# Fitting a helical minibinder to a bacterial leucine-rich repeat protein

A phenylalanine on a loop offers its aromatic ring at one end of this binding site, with glutamates close by. The target is a bacterial leucine-rich repeat domain-containing protein, possibly just one domain of it.

Target sequence: MNSNRIKVTLYNRTFKEIDQSDFTRITEGLFSNRDDIVEVAFPDGVETIGFNAFENCRRLEKVEFPESLKSIESEAFINCTSLKEADYGSNVKVAPDAFKGCINL

Starting minibinder, 74 residues: QKPFEDMSPRERKELAKAFRREYGKALEELSLEEGEEVIEALREAGMSPAFLRFLRNIILVIASLSSSSSSSSQ

In silico complex, binder last:
């Protein structure tokens, strides 16, 4: 029951979990413009990171993608200027501009 | 006003942004249980399943990240 959680580390070192058992798609703009997120880990079952899902998440440093990931859509991580770790599998369909503005990646 | 299902990805992102702007403060004050009650009321009002799923994701993010009962440090 608790294994399908998005794990979030905030800039004040607080850990949060988002309990969503059928989270196959990270909805368009879901985390857009959040300046408090430093790290995100997606549970197995997530397949798509939606358009602008992490737009302008300027403190986001690391994203852990699940093995189930299939697609990273246009501008999903646009202007994540602190992002340093975003390793995805070789079979993931990644939009050409998904990481536009990720100057530390 | 077009149905959610016909919206482009950009339109859906702007809807999420507008929803957070209009209701974000109120949603930050809800428990997760109260958030689920809001979703159920919207379902009873006839909103489509796809739109409900979209809104539920936004509500859960806001409520979860605003909660004071969380683990501190790693």
């Amino acid at each position: 029951m608790n294994s399908n959680r998005i794990k979030v580390t905030l800039y004040n070192r607080t850990f949060k979990e988002i309990d969503q058992s059928d989270f196959t798609r990270i909805t368009e703009g879901l985390f857009s413009n959040r300046d408090d997120i430093v790290e995100v880990a997606f549970p197995d079952g997530v397949e798509t990171i939606g358009f602008n899902a992490f737009e302008n998440c300027r403190r986001l440093e690391k994203v852990e993608f699940p093995e189930s990931l299939k697609s990273i859509e246009s501008e999903a991580f646009i202007n994540c200027t602190s992002l340093k770790e975003a390793d995805y599998g070789s079979n993931v369909k990644v939009a050409p501009d998904a990481f536009k503005g990720c100057i530390n990646l | 006003q077009k149905p959610f299902e016909d919206m482009s990805p950009r339109e859906r992102k702007e809807l999420a942004k507008a929803f957070r702007r209009e209701y974000g403060k109120a949603l930050e004050e809800l428990s997760l249980e109260e958030g689920e009650e809001v979703i159920e009321a919207l379902r009873e009002a006839g909103m489509s399943p796809a739109f409900l799923r979209f809104l539920r994701n936004i509500i859960l993010v806001i409520a979860s990240l605003s909660s004071s009962s969380s683990s501190s440090s790693q």

That ring is target Phe51, and the binder's first helix lies against it. The third helix covers a greasy patch that includes target Val8, Ile18, Leu30 and Phe31. None of these binders was made or tested; all structures and outcomes are computed.

Each trial makes replacements in the best binder so far, called the reference, and is compared with it.

## 1. What do K13M, N57W and I58F do?

Prediction: The modelled interface deteriorates. In helix 1, Met13 loses lysine's salt bridge to target Glu55, although binder Lys17 picks it up. In helix 3, Trp57 trades hydrogen bonds to target Gln20 and Thr27 for packing, and Phe58 settles against target Gly29 and Leu30. The added bulk may not repay the lost polar contacts.

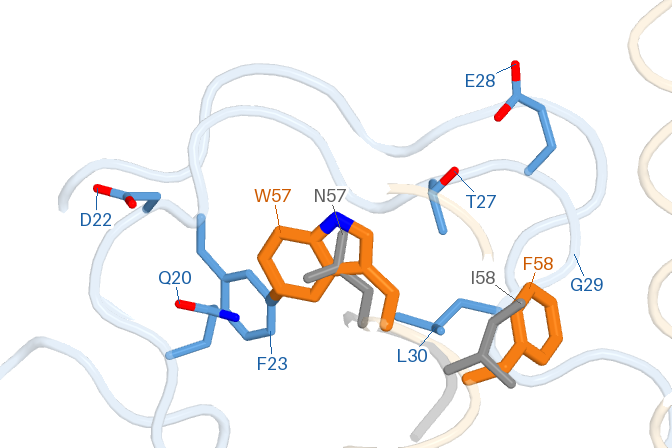
N57W and I58F near target Gln20, Thr27 and Leu30, with old side chains gray, new ones orange and target residues blue. Dashes in these pictures mark polar contacts in a single prediction; the text goes by what most predictions agree on, which may be fewer bonds.

## 2. How do K13M and V61D fare?

Prediction: The pair ranks far worse, with no reliable binding pose. Binder Val61 normally nestles against target Ile18, Leu30 and Phe31. Burying a charged aspartate there is probably costly, and Met13 also removes the charge that pairs with target Glu55.

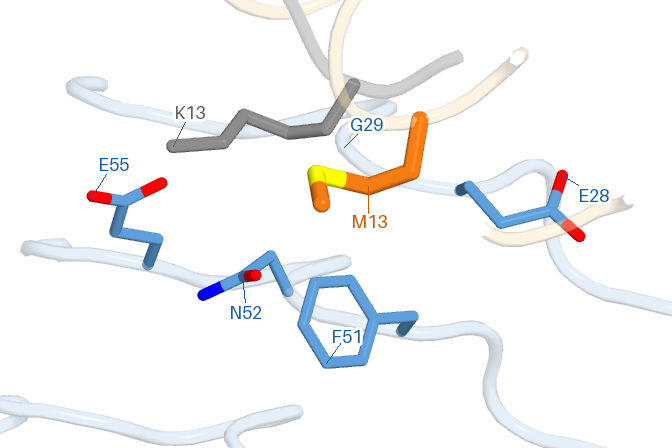
K13M with target Glu28, Phe51, Asn52 and Glu55.

## 3. What about P9S, K13Y and E36R?

Prediction: The modelled interface improves, and this becomes the reference. Binder Tyr13 lies against target Gly29, Phe51, Asn52 and Glu55, replacing the salt bridge to Glu55 with a hydrogen bond. A ring tipped with a hydroxyl plausibly suits this partly aromatic, partly polar surface.

Binder Ser9 keeps proline's contact with target Phe51, while Arg36, in helix 2, has no steady partner. Tyrosine offers the clearest explanation, but its effect is not isolated.

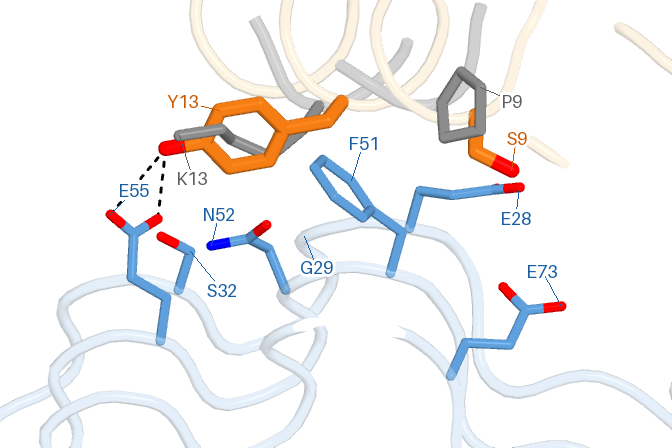
K13Y and P9S beside target Phe51, Asn52 and Glu55.

## 4. What follows from R53F, N57W and I62Y?

Prediction: The calculation strongly disfavors them and cannot place the binder reliably. In the reference, binder Arg53 and Asn57 touch target Phe23, and Ile62 grazes target Arg34. Three aromatics may crowd helix 3, and tryptophan probably sacrifices asparagine's hydrogen bond to target Thr27.

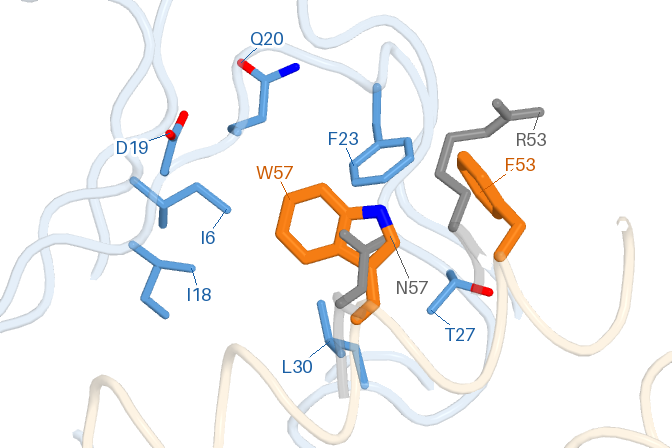
N57W and R53F with target Gln20, Phe23 and Thr27.

## 5. How do N57H, S64E and S73N compare?

Prediction: This variant underperforms in silico. Binder His57 keeps the hydrogen bond to target Thr27 and adds one to Gln20. Binder Glu64 makes fuller contact than serine with the target strand from Lys16 to Ile18, and Asn73, in the binder's tail, brushes target Phe15. These apparent gains do not explain the result.

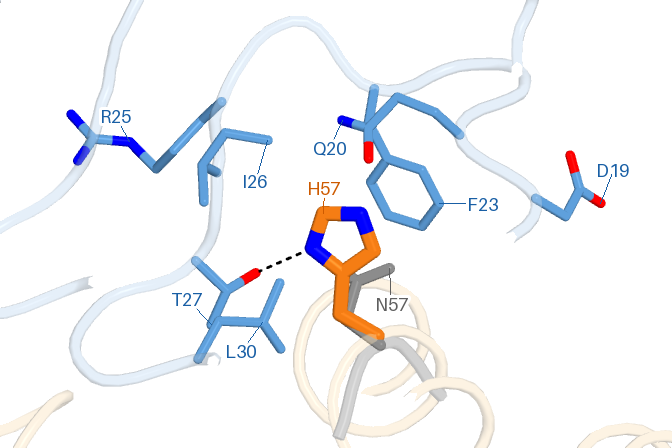
N57H among target Gln20, Phe23, Thr27 and Leu30.

## 6. What happens with I58M, S64Y and L65W?

Prediction: The combination is computed to be highly unfavorable, and no convincing pose emerges. Binder Ile58 and Ser64 only skim the target, but Leu65 fits among target Val8, Lys16, Ile18, Arg34 and Ile37. Tryptophan may overfill that space, especially beside a new tyrosine.

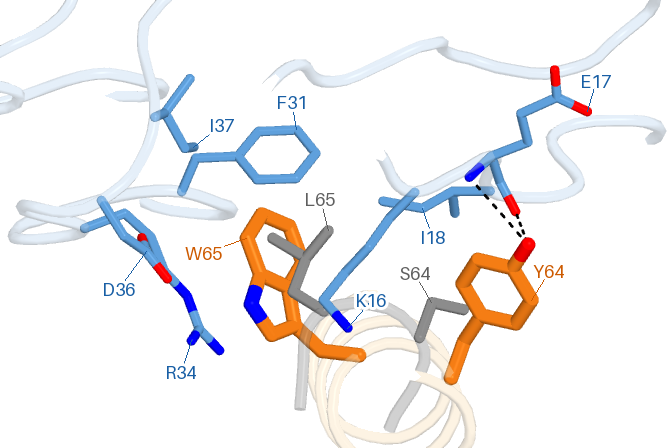
L65W and S64Y near target Lys16, Ile18, Arg34 and Ile37.

## 7. Where do Y13M, N57M and S69E lead?

Prediction: The design ranks worse. Both methionines pack against the target, but the hydrogen bonds from binder Tyr13 to target Glu55 and from binder Asn57 to target Thr27 disappear. Those losses may outweigh gains such as Glu69's backbone hydrogen bond to target Lys16.

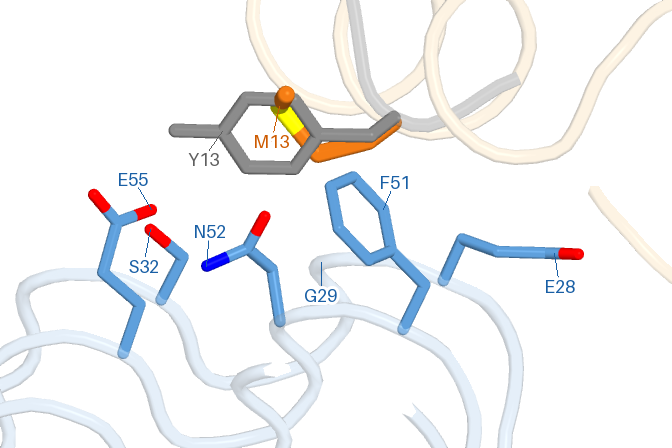
Y13M with target Glu28, Phe51, Asn52 and Glu55.

## 8. What do R10M, L60F and S69T change?

Prediction: The calculation disfavors this set. Binder Met10 rests on target Phe51, as arginine does. Like the leucine it replaces, Phe60 only grazes the target around Ile18 and Asp19, and binder Thr69 makes little contact. The contacts offer no clear cause.

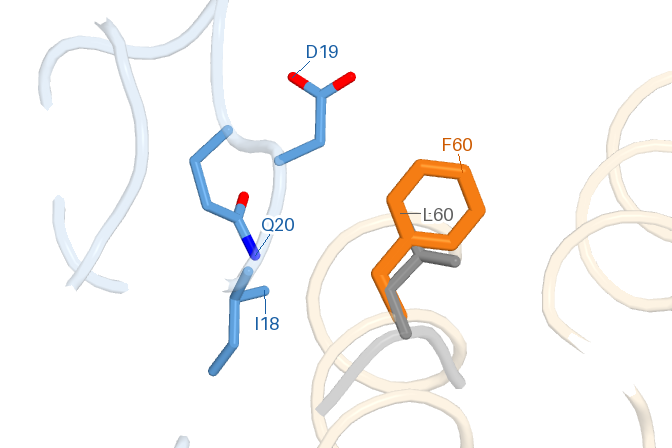
L60F beside target Ile18, Asp19 and Gln20.

## 9. How do R20K and V61T perform?

Prediction: They underperform in silico. Binder Lys20 keeps arginine's hydrogen bond to the backbone of target Gly29 and adds one to Leu30. Binder Thr61 stays on valine's hydrophobic patch and hydrogen-bonds to target Gln20. Threonine resembles valine in shape, but stripping water from its hydroxyl may cost more than the new bond returns.

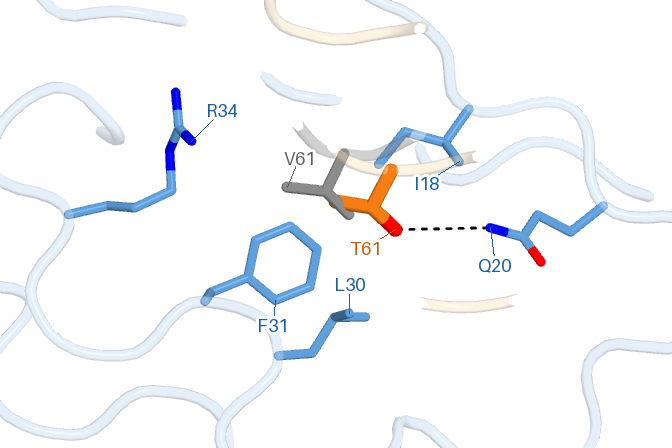
V61T with target Ile18, Gln20, Leu30 and Phe31.

## 10. What comes of L55H and S71R?

Prediction: The pair is favored by the calculation and carried into the new reference. Neither binder position 55, in helix 3, nor 71, in the tail, touches the target steadily before or after, so direct contacts cannot explain the gain. Elsewhere in this model, binder Arg36 forms a salt bridge with target Asp19.

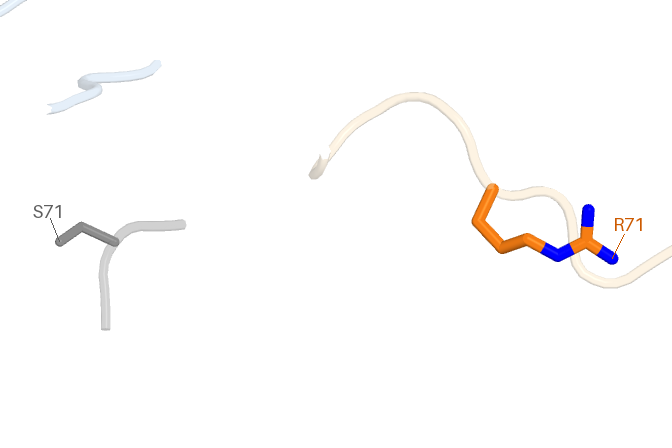
S71R, with the old binder laid onto the new pose and no target residue near enough to draw.

## 11. What about K17Q, S67P and S70D?

Prediction: The modelled interface deteriorates sharply. Binder Gln17 gains a hydrogen bond to target Ser32, Pro67 loses serine's faint contact with target Lys16, and position 70 remains unengaged. Proline lacks the backbone hydrogen that helices use for bonding, so it may unsettle the end of helix 3.

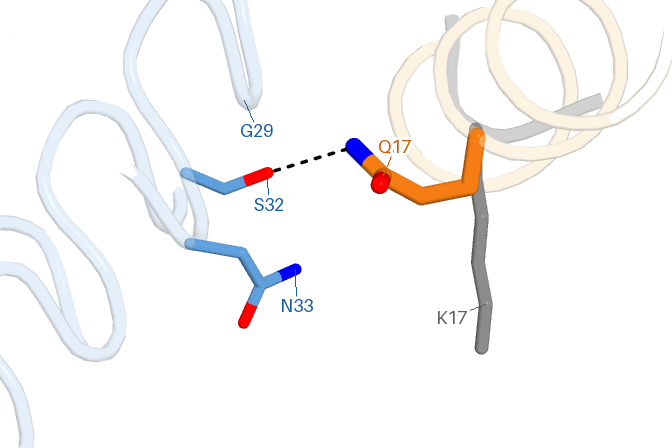
K17Q near target Gly29, Ser32 and Asn33.

## 12. How do A16S, R20K and V61T fare together?

Prediction: They rank far worse, leaving the pose uncertain. Two replacements repeat trial 9, altering the binder's contacts with target Gly29 and the hydrophobic patch. The third adds a hydroxyl at binder Ala16, which lightly touches target Glu28. Serine favors helices less than alanine and might weaken helix 1.

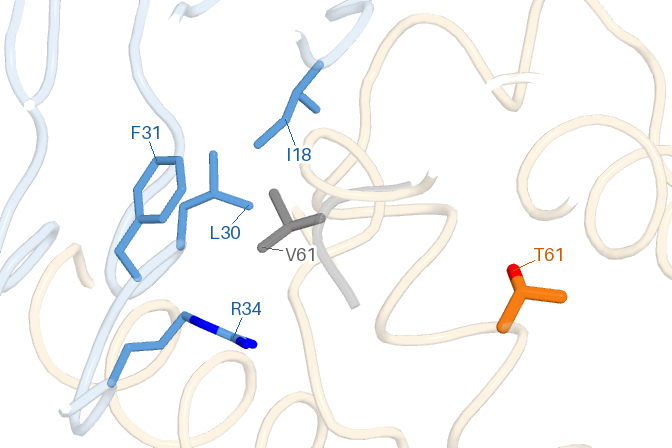
V61T laid onto the earlier design's pose, with target Ile18, Leu30 and Phe31.

## 13. What do F54Y, L60H and V61E do?

Prediction: This set is strongly disfavored by the calculation, which finds no dependable pose. Binder Phe54 and Leu60 normally rest on target Thr27 and Asp19, respectively, and both become more polar. The likelier problem echoes trial 2: a carboxylate at position 61 facing target Ile18, Leu30 and Phe31.

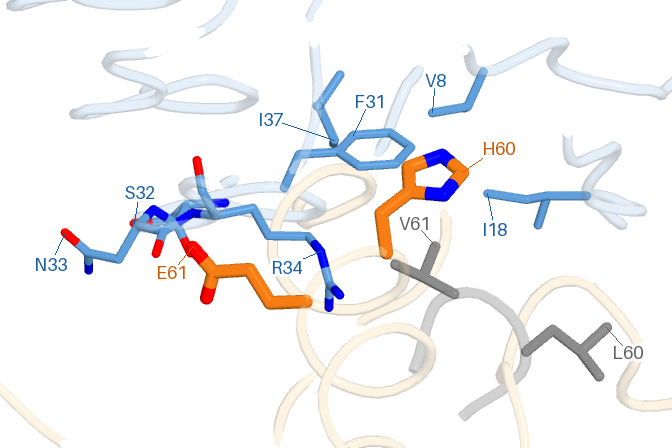
V61E and L60H laid onto the earlier design's pose, near target Ile18, Phe31 and Arg34.

## 14. What happens with R12E and L65A?

Prediction: The variant underperforms badly in silico and has no trustworthy pose. Reversing binder Arg12's charge could turn its salt bridge with target Glu28 into repulsion, despite removing a like charge near target Arg25. Alanine at 65 probably leaves leucine's niche underfilled. Either could be responsible.

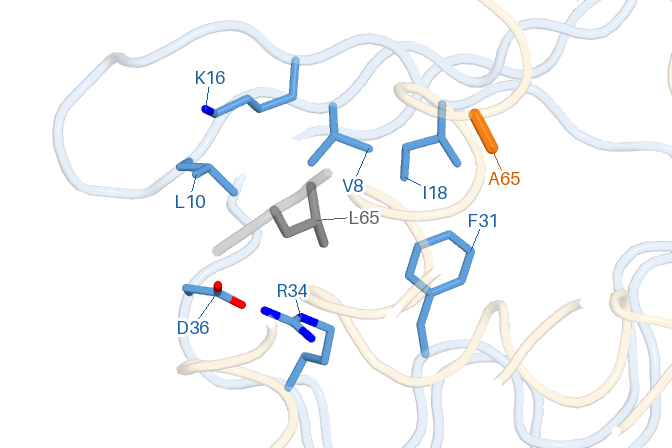
L65A laid onto the earlier design's pose, with target Val8, Lys16, Ile18 and Arg34.

## 15. How do A16S and R20K fare as a pair?

Prediction: They are computed to be very unfavorable, again without a reliable pose. Binder Val61 is intact, so altering the residues beside target Glu28 and Gly29 is enough. Because R20K retains a pose in trial 9, suspicion falls on A16S or the combination, though that trial uses an earlier reference.

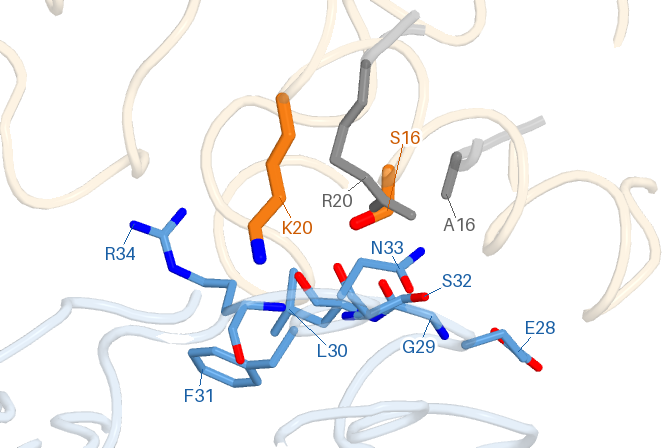
R20K and A16S laid onto the earlier design's pose, beside target Glu28, Gly29 and Leu30.

## 16. Where do R36Y, F54A and L65F lead?

Prediction: The design ranks far worse and cannot be placed with confidence. The replacements remove the charge that pairs with target Asp19 and the ring that covers target Thr27. They also put a rigid aromatic in the niche of binder Leu65, which may fit poorly, as suspected in trial 6.

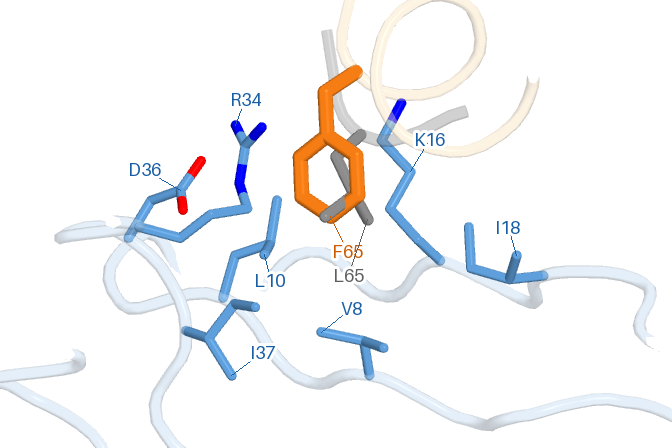
L65F among target Val8, Lys16, Ile18, Arg34 and Ile37.

## 17. What follows from R12Q, R56S and N57L?

Prediction: The modelled interface deteriorates greatly, and no clear pose remains. Glutamine cannot reproduce binder Arg12's salt bridge to target Glu28, and serine shortens the side chain resting on target Ser21. Leucine's side chain cannot make binder Asn57's hydrogen bonds to target Ser21 and Thr27. Lost polar pairing is a plausible cause.

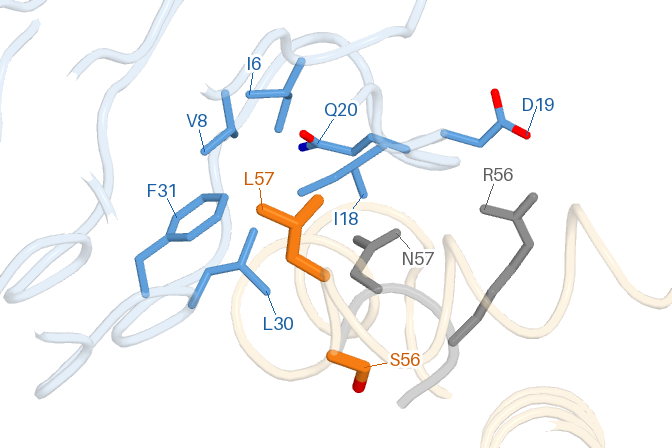
N57L and R56S laid onto the earlier design's pose, with target Ile18, Asp19 and Gln20.

## What this target wants from a binder

The best design comes from trial 10. It carries P9S, K13Y, E36R, L55H and S71R, ranks far better than the start and has a confidently predicted interface.

Final sequence: QKPFEDMSSRERYELAKAFRREYGKALEELSLEEGREVIEALREAGMSPAFLRFHRNIILVIASLSSSSSRSSQ

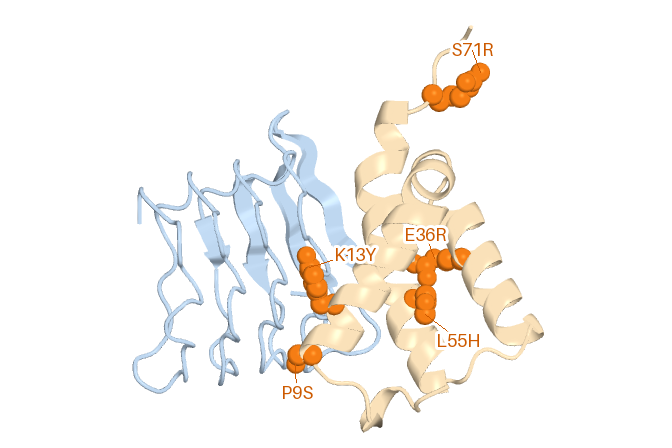
The final complex, with the target pale blue, the binder pale orange and side chains that differ from the start as orange spheres.

Because the replacements come in groups, preferences at single positions are inferences. On helix 1, the predictions favor Tyr13 against target Phe51 and Glu55, Arg12 paired with target Glu28, and Arg20 reaching the backbone of target Gly29, with alanine kept at 16. Helix 2 contributes Arg36 opposite target Asp19.

On helix 3, they favor Phe54 over target Thr27 and a compact, polar Asn57 bonding to target Ser21 and Thr27. The hydrophobic patch around target Ile18 appears best served by the binder's branched aliphatic Val61 and Leu65.

The predictions disfavor designs with polar or charged residues at 61, alanine or aromatics at 65, methionine at 13, larger or greasier residues at 57, or proline late in helix 3.